Working Through Variants of a Nanobody Against a Dinitrogenase Cofactor Biosynthesis Domain Protein

The target is a dinitrogenase iron-molybdenum cofactor biosynthesis domain-containing protein from Synergistaceae, possibly one domain of a longer chain. Proteins of this family are associated with building the metal cofactor of nitrogenase.

Target sequence: MKIAVPLEGGNVCAHFGHAPQFMLVTADQGTVVKKEMLDNPGHEPGRLPKWLGDMGIEAIITGGMGERAVNLFRAQGIQVYMGVTGPADLAVEALLRGKLAGGASLCSHGSGHEHPGECGPGGSGCGH

The binder is a nanobody, a single antibody domain that recognises its target mainly through three loops, CDR1, CDR2 and CDR3. Residues are numbered sequentially along each chain, not by an antibody scheme.

Starting binder sequence: QVQLQESGGGLVQAGGSLRLSCAASGTLPRRNVMGWYRQAPGKERELVASILSSGYAYYADSVKGRFTISRDNAKNTVYLQMNSLKPEDTAVYYCAVRQFYTTSGGGAKTYWGQGTQVTVSS

Backbone model:
Amino acid sequence: MKIAVPLEGGNVCAHFGHAPQFMLVTADQGTVVKKEMLDNPGHEPGRLPKWLGDMGIEAIITGGMGERAVNLFRAQGIQVYMGVTGPADLAVEALLRGKLAGGASLCSHGSGHEHPGECGPGGSGCGH
Amino acid sequence: QVQLQESGGGLVQAGGSLRLSCAASGTLPRRNVMGWYRQAPGKERELVASILSSGYAYYADSVKGRFTISRDNAKNTVYLQMNSLKPEDTAVYYCAVRQFYTTSGGGAKTYWGQGTQVTVSS
């Protein structure tokens, strides 16, 4: 299983498109076997969902994400977990144990609005 | 291990309709996405429509309201109904199946058909 996490300072980033890096985790039978740190290639419309999808990710864990990006991930069958905070390694572990709960996008309920089209809770956008 | 065969392409006048079919042979895991991509000369391959095994469908903005994707899970077959065709829809259309491996370290894998030509003339 391959999982992507937008990172800021070792934590899940609240702003998917503006995260400085992504953590790409490969797991086998619930055990992490590889962890890669990838620099964000720059956020143009549609770039990040295509880029991550082409790497074969099956899930993404973020604090927030715009409705367009959510739709582009889901069109590829990628599971989107939003409303997640705290250490990225703990979020990945929770997902692998079936204990990660998704929630509303953090950027749709906060004052952080770097890209209105890039934020949204699970299938519905930030709307703001 | 998945082989895909597209059919239903051809030449059609602008405003006309075509129906594409794609049958997957071999075994599909329960979690999969079937879809259609297209590539026009000199352009990158782009998603046209996809459909989850649950039946939930996604469309590119350029085809919304004109194209309808559907699937028959018993036959592992995906269909693309293309209405109100425009010359800009001229492309090779590729069937795709994306599979997910929850116990594998390999991640998701996409299998491609060989493509079927759709040509829309004025």
């Amino acid at each position: 299983m391959k999982i992507a996490v937008p990172l800021e300072g070792g934590n899940v980033c609240a702003h998917f498109g503006h995260a400085p890096q992504f953590m790409l985790v490969t797991a086998d039978q619930g055990t992490v076997v590889k962890k890669e740190m990838l620099d964000n290639p720059g956020h143009e419309p549609g770039r990040l969902p295509k880029w991550l999808g082409d790497m074969g990710i099956e899930a993404i864990i973020t604090g927030g994400m715009g409705e367009r990006a959510v739709n582009l991930f889901r069109a590829q069958g990628i599971q989107v977990y939003m409303g997640v905070t705290g250490p990225a390694d703990l979020a990945v572990e929770a997902l692998l144990r079936g204990k990660l709960a998704g929630g509303a996008s953090l950027c749709s309920h906060g004052s952080g609005h770097e890209h209105p089209g890039e934020c949204g809770p699970g299938g519905s956008g930030c709307g703001h | 291990q998945v082989q895909l065969q597209e059919s239903g392409g051809g030449l059609v006048q602008a405003g006309g309709s075509l129906r594409l079919s794609c049958a997957a042979s071999g075994t599909l895991p329960r979690r999969n996405v079937m879809g259609w991509y297209r590539q026009a000369p000199g352009k990158e391959r782009e998603l046209v429509a996809s459909i989850l095994s649950s039946g939930y469908a996604y469309y590119a903005d350029s085809v919304k309201g004109r194209f309808t994707i559907s699937r028959d899970n018993a036959k592992n077959t995906v269909y693309l109904q293309m209405n109100s065709l425009k010359p800009e829809d001229t492309a090779v259309y590729y069937c795709a199946v994306r599979q997910f491996y929850t116990t594998s370290g390999g991640g998701a894998k996409t299998y491609w058909g060989q493509g079927t030509q759709v040509t829309v003339s004025s």

Every structure and every outcome here is computed; no laboratory measurement of binding stands behind any of them.

In the starting model, all three loops meet the target. In CDR1, binder R31 forms a salt bridge with target E58 and hydrogen-bonds to the backbone of target G77. In CDR2, the S50 side chain hydrogen-bonds to the backbone of A75, while the ring of Y58 rests against R74 and A75. CDR3 adds R98, whose side chain hydrogen-bonds to the backbone of G53, I57 and Q76; F100, which lies against E58 and G77; and A108, which pairs backbone to backbone with G56.

Each variant below is built on the template, meaning the best-ranked design so far. A replacement joins the template only if the variant is predicted to do better.

Problem: I wonder if you could help me understand the effect of T103G, in CDR3, on how well the binder is predicted to recognise the target.

Solution: Predicted recognition improves, and G103 joins the template. Neither T103 nor G103 has a steady contact with the target, so the contacts don't explain the gain. Glycine has no side chain and is more flexible than threonine, so one possible inference is that the loop settles more easily.

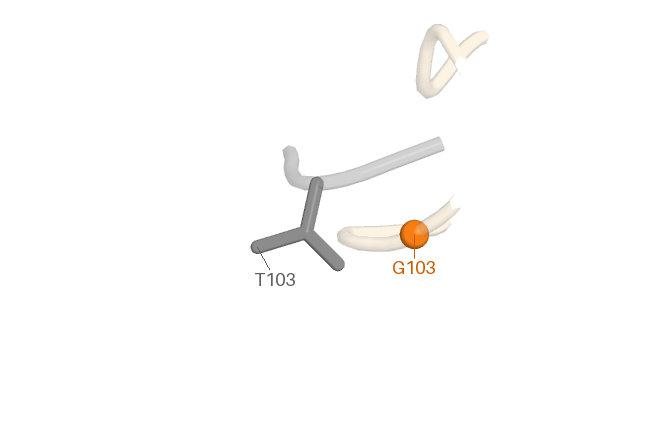
Close-up of T103G, with the old side chain in gray and the new one in orange; target residues would be blue, but none is close enough to be drawn. Only one of the repeated predictions is pictured each time, with dashes for its possible hydrogen bonds; the text follows the consensus of the predictions, so the two can differ.

Problem: R98 also sits in CDR3. If it became isoleucine, R98I, would the binder be expected to hold the target more firmly?

Solution: No, far less firmly, by prediction, and the template stays as it was. There, the R98 side chain hydrogen-bonds to the backbone of target G53 and Q76 and lies against both residues. The variant gives no reliable placement on the target, so its contacts can't be compared. Isoleucine is greasy and cannot form side-chain hydrogen bonds, which probably matters here.

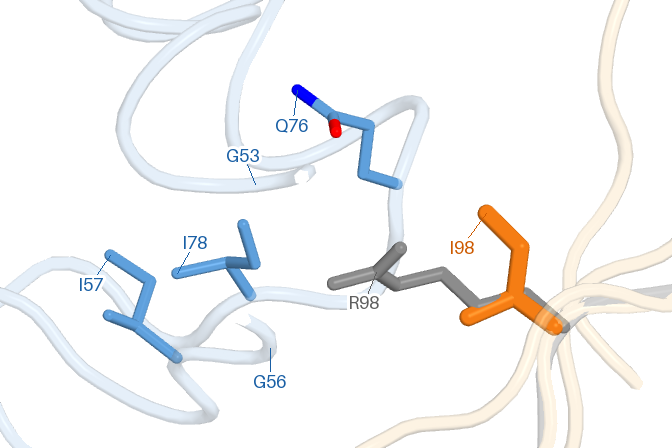
Close-up of R98I laid onto the template's pose, with target residues G53, G56, I57, Q76 and I78.

Problem: True or false: compared with the template, S104R in CDR3 changes predicted binding very little.

Solution: True. The predicted ranking is about the same, and S104 stays in the template. S104 only grazes target D28, and R104 does no more. Arginine and aspartate carry opposite charges, but a favourable pairing on paper seems to count for little when the modelled contact is this slight.

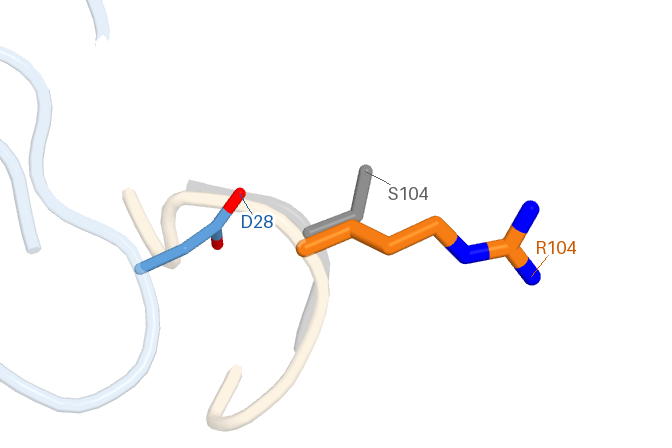
Close-up of S104R, with target residue D28.

Problem: Two CDR3 replacements arrive together, R98E and G107P. Is predicted binding diminished in this variant?

Solution: Yes, greatly diminished, and neither replacement is kept. In the template, R98 hydrogen-bonds through its side chain to the backbone of G53 and Q76, while G107 uses its own backbone to hydrogen-bond to E58. The variant has no trustworthy pose. Glutamate reverses the charge at 98 and proline stiffens the backbone at 107, so either could plausibly do harm; this pair cannot divide the blame.

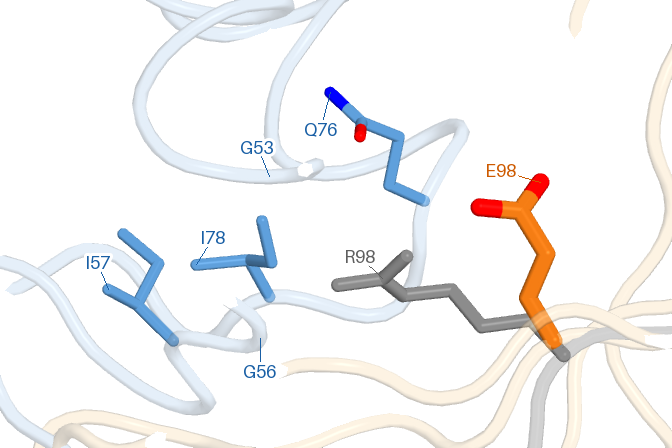
Close-up of R98E laid onto the template's pose, with target residues G53, G56, I57, Q76 and I78.

Problem: Hypothetically, would P29F in CDR1 combined with Y101F in CDR3 make this binder worse at binding the target, or better, by prediction?

Solution: Better, and both replacements enter the template. Position 29 has no steady target contact before or after, and position 101 merely brushes E58 in both models. Y101F removes a hydroxyl group, while P29F swaps a rigid ring for an aromatic side chain. The contacts don't show why the pair ranks higher, or which member matters.

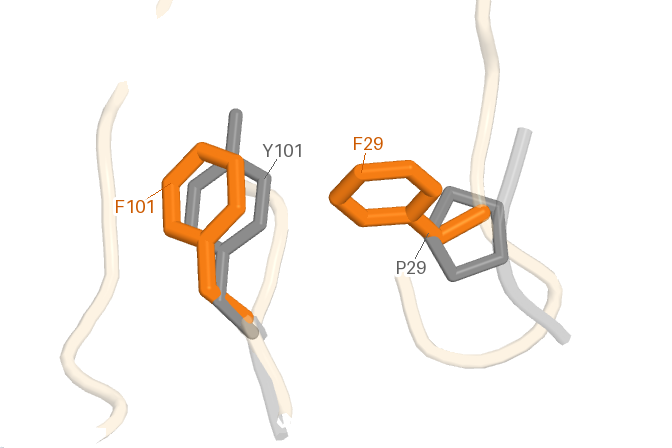
Close-up of P29F and Y101F, with no target residue close enough to be drawn.

Problem: The template has changed, so S104R is worth asking about again. Rate it on predicted binding: helps, hurts, or neutral?

Solution: Neutral. The variant ranks about level with the template, which keeps S104. Serine and arginine each make only marginal contact with target D28. The new residues at 29 and 101 have not made this spot any more responsive to a positive charge.

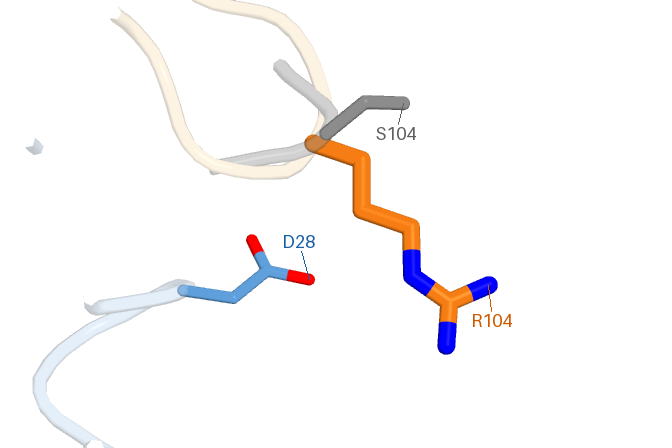
Close-up of S104R on the updated template, with target residue D28.

Problem: I wonder if you could help me understand the effect of Y58S, in CDR2, on how well the binder is predicted to recognise the target.

Solution: Predicted recognition suffers badly, and Y58 remains. Its aromatic ring lies against target R74 and A75 in the template. Serine is small and polar, with far too little surface to replace that ring, which is a likely reason for the loss. The variant yields no dependable pose, so what S58 would touch is unknown.

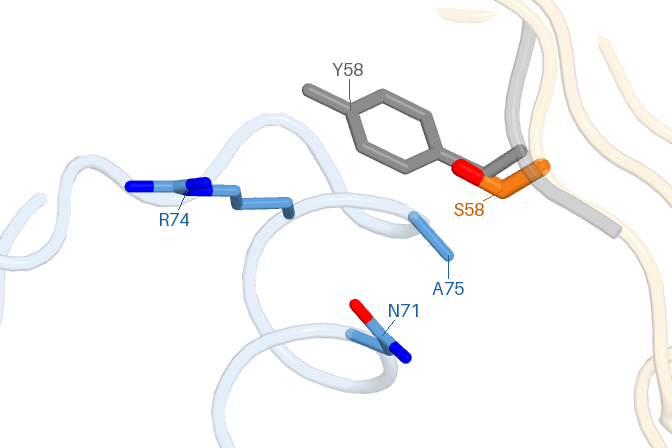
Close-up of Y58S, with target residues N71, R74 and A75.

Problem: Perhaps size is all that position 58 needs. With Y58M, a long and greasy replacement, would the binder be expected to hold the target more firmly?

Solution: No, much less firmly, by prediction, and the template keeps Y58. Methionine offers considerable nonpolar surface, yet this variant also lacks a confident placement. Set beside Y58S, the result suggests that bulk alone is not enough against R74 and A75. What serine and methionine both lack is an aromatic ring.

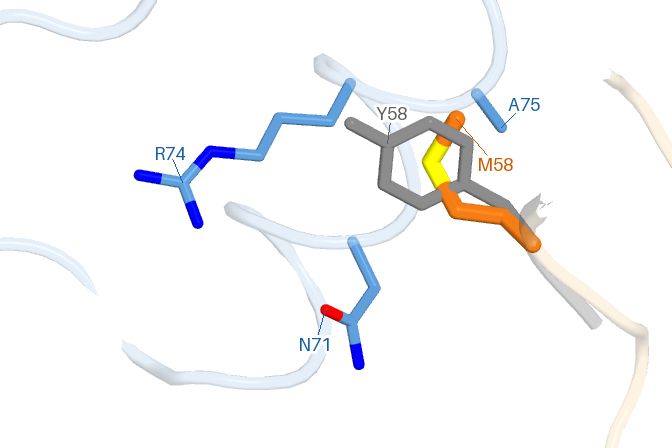
Close-up of Y58M, with target residues N71, R74 and A75.

Problem: True or false: compared with the template, Y56E in CDR2 changes predicted binding very little.

Solution: False; predicted binding improves, and E56 joins the template. Neither Y56 nor E56 steadily touches the target. The differences appear in CDR3, where R98 now also lies against I78 and S104 gains a hydrogen bond to D28. These new contacts may contribute to the better ranking, but the model does not show how a change at 56 brings them about.

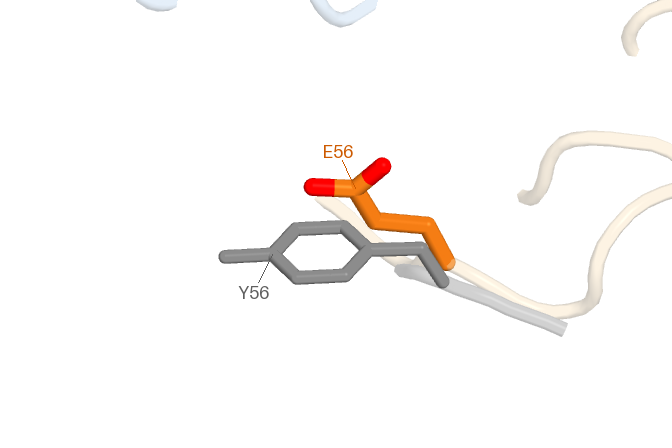
Close-up of Y56E, with no target residue close enough to be drawn.

Problem: L52P in CDR2 and F100T in CDR3 are made together. Is predicted binding diminished in this variant?

Solution: Yes, severely diminished, and both original residues stay. L52 has only a glancing contact with target R74, whereas the ring of F100 lies against E58 and G77. Threonine is smaller and not aromatic, so losing that ring is a plausible cause. Proline could also disturb the CDR2 backbone. With no reliable pose and no single-replacement variant, the two effects can't be separated.

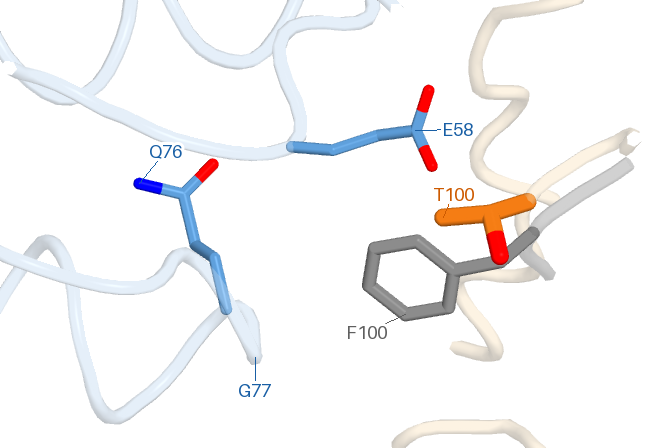
Close-up of F100T laid onto the template's pose, with target residues E58, Q76 and G77.

Problem: S104 now hydrogen-bonds to D28 in the template. Hypothetically, would S104R make this binder worse at binding the target, or better, by prediction?

Solution: Neither better nor worse, so S104 stays. Here the contact does change: serine's hydrogen bond to D28 gives way to a salt bridge from R104. The two interactions seem to be worth about the same in the prediction, perhaps because the new charge pairing merely replaces a contact that was already satisfactory.

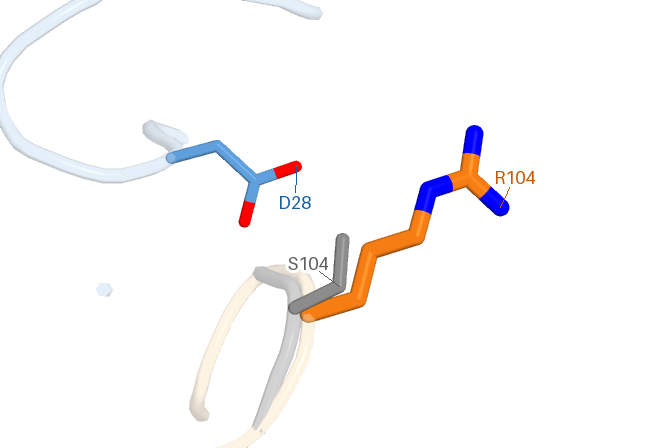
Close-up of S104R on the template carrying E56, with target residue D28.

Problem: Rate S54N, in CDR2, on predicted binding: helps, hurts, or neutral?

Solution: Neutral. The ranking barely moves, and the template keeps S54. Neither serine nor asparagine makes a steady contact with the target here. Both are polar and uncharged, so a small effect away from the modelled interface is unsurprising.

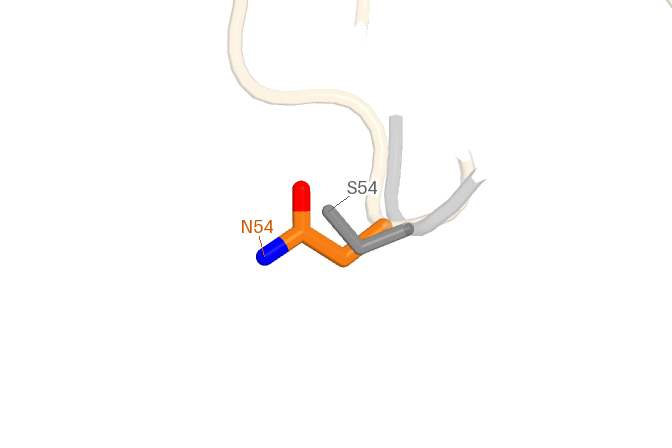
Close-up of S54N, with no target residue close enough to be drawn.

Problem: I wonder if you could help me understand the effect of Y59P, at the end of CDR2, on how well the binder is predicted to recognise the target.

Solution: Predicted recognition suffers, though a confident pose survives, and Y59 is retained. The backbone of Y59 hydrogen-bonds to target N71, and P59 loses that contact. Also gone are the packing of L47 on L72 and A75 and that of S50 on A75. Proline restricts the backbone and lacks the usual backbone N-H, so it is probably a poor fit where the backbone itself makes the contact.

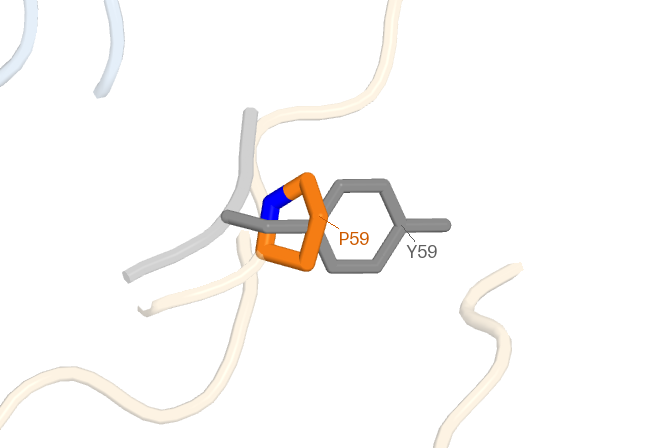
Close-up of Y59P, with no target residue close enough to be drawn.

Problem: F101L and A108V, both in CDR3, are made together. Would the binder be expected to hold the target more firmly?

Solution: No, far less firmly, by prediction, and neither replacement is carried forward. Position 101 has no steady contact in either model. A108 pairs backbone to backbone with G56 and lies against it; V108 touches G56 and E58 but loses the pairing. L47 and S50 also lose their packing on the helix residues L72 and A75. Valine's extra bulk may crowd the strand-like pairing, although F101L could share responsibility.

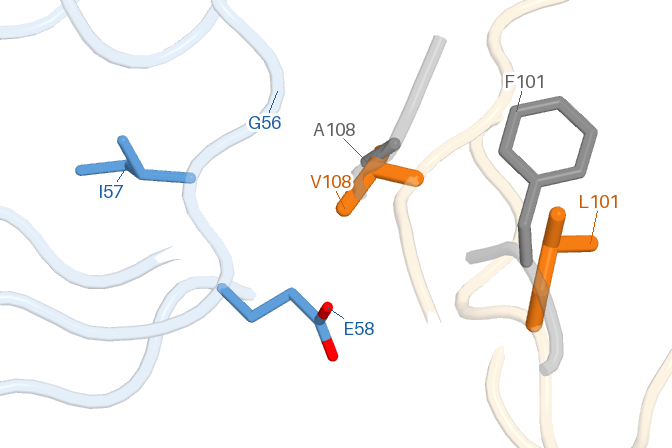
Close-up of F101L and A108V, with target residues G56, I57 and E58.

Problem: True or false: compared with the template, R98L together with G105R, both in CDR3, changes predicted binding very little.

Solution: False; predicted binding deteriorates sharply, and the template is unchanged. R98 hydrogen-bonds through its side chain to the backbone of G53, I57 and Q76, and lies against Q76 and I78. G105 pairs backbone to backbone with M1. Leucine cannot make arginine's hydrogen bonds, a likely weakness, but the bulky, charged R105 may hurt as well. No dependable pose is available to separate them.

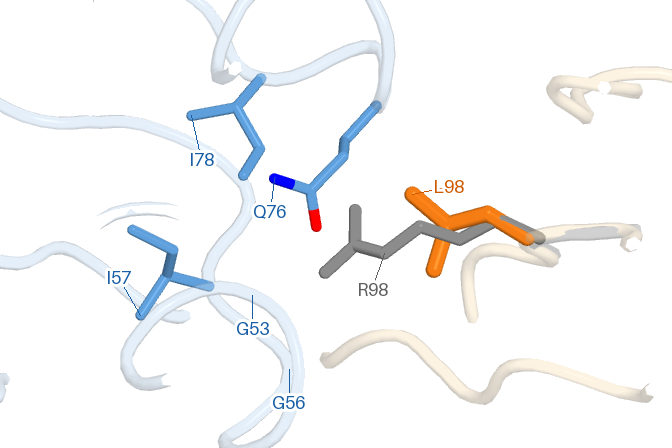
Close-up of R98L laid onto the template's pose, with target residues G53, G56, I57, Q76 and I78.

Problem: Tyrosine is large and can hydrogen-bond. Is predicted binding diminished in the R98Y variant?

Solution: Yes, strongly diminished, and R98 stays. The variant has no trustworthy pose, so the template's contacts with G53, I57, Q76 and I78 can't be traced into it. Tyrosine has a polar hydroxyl but not arginine's positive charge or its several hydrogen-bonding groups. Together with R98I, this suggests that neither greasy bulk nor a single polar group is an adequate substitute.

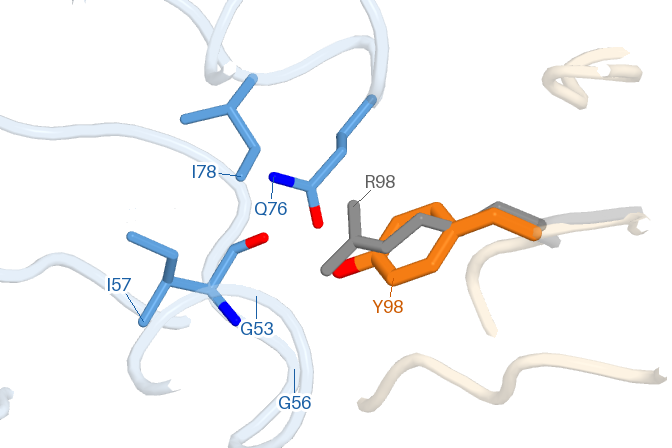
Close-up of R98Y laid onto the template's pose, with target residues G53, G56, I57, Q76 and I78.

Problem: Hypothetically, would V33K in CDR1 make this binder worse at binding the target, or better, by prediction?

Solution: Much worse, and V33 stays. Valine makes only light contact with A75, Q76 and G77, and the lysine variant has no confident placement. Lysine is longer and positively charged, so it probably fits poorly where a compact, nonpolar side chain sits close to the target.

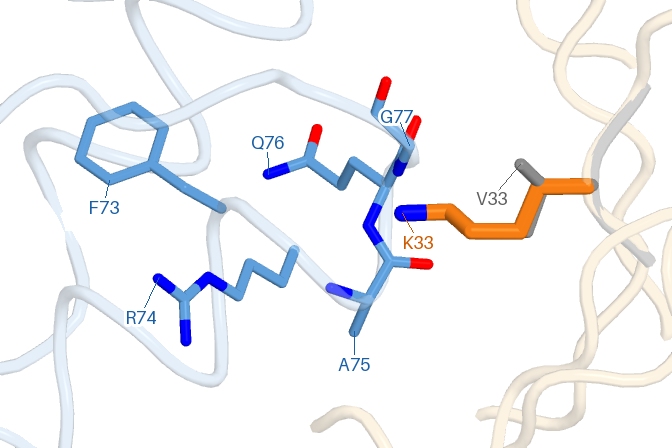
Close-up of V33K laid onto the template's pose, with target residues F73, R74, A75, Q76 and G77.

The overall best is therefore the template carrying T103G, P29F, Y101F and Y56E. It is predicted to rank far better than the starting design, with a confident modelled interface.

Final binder sequence: QVQLQESGGGLVQAGGSLRLSCAASGTLFRRNVMGWYRQAPGKERELVASILSSGEAYYADSVKGRFTISRDNAKNTVYLQMNSLKPEDTAVYYCAVRQFFTGSGGGAKTYWGQGTQVTVSS

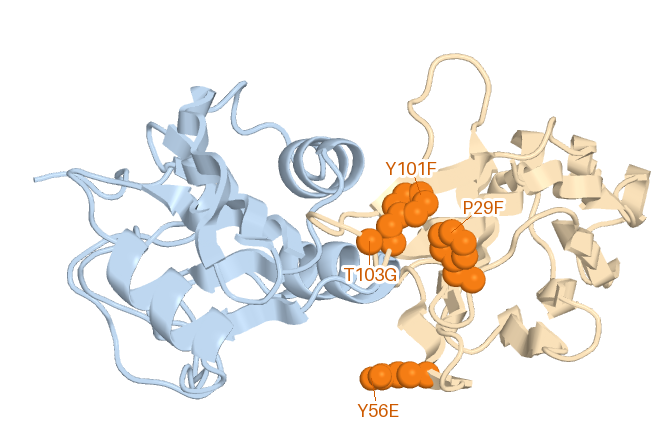
The whole final complex, with the target in pale blue, the binder in pale orange, and the side chains that differ from the start shown as orange spheres.

What does this target want from a binder? The predictions favor arginine at 98, reaching the backbone of G53, I57 and Q76; isoleucine and tyrosine each fail there alone, and glutamate and leucine fail in combinations. They favor an aromatic side chain at 58, against R74 and A75, since neither serine nor methionine suffices. At 33, they favor compact valine over lysine.

Backbone contacts matter too. The predictions disfavor proline at 59, beside N71. They also suggest caution about adding bulk at 105 or 108, proline at 107, or losing the aromatic ring at 100, but those replacements were tested only in pairs.

Near D28, serine and arginine at 104 are predicted to serve about equally well. The gains came at positions with little or no direct contact: G103 and E56 each helped alone, while F29 and F101 are known only as a pair. R31, which meets E58 and G77, was never varied, so its importance is inferred from its contacts. Binder E44 also lies near target E44, a pairing of like charges that remains untested.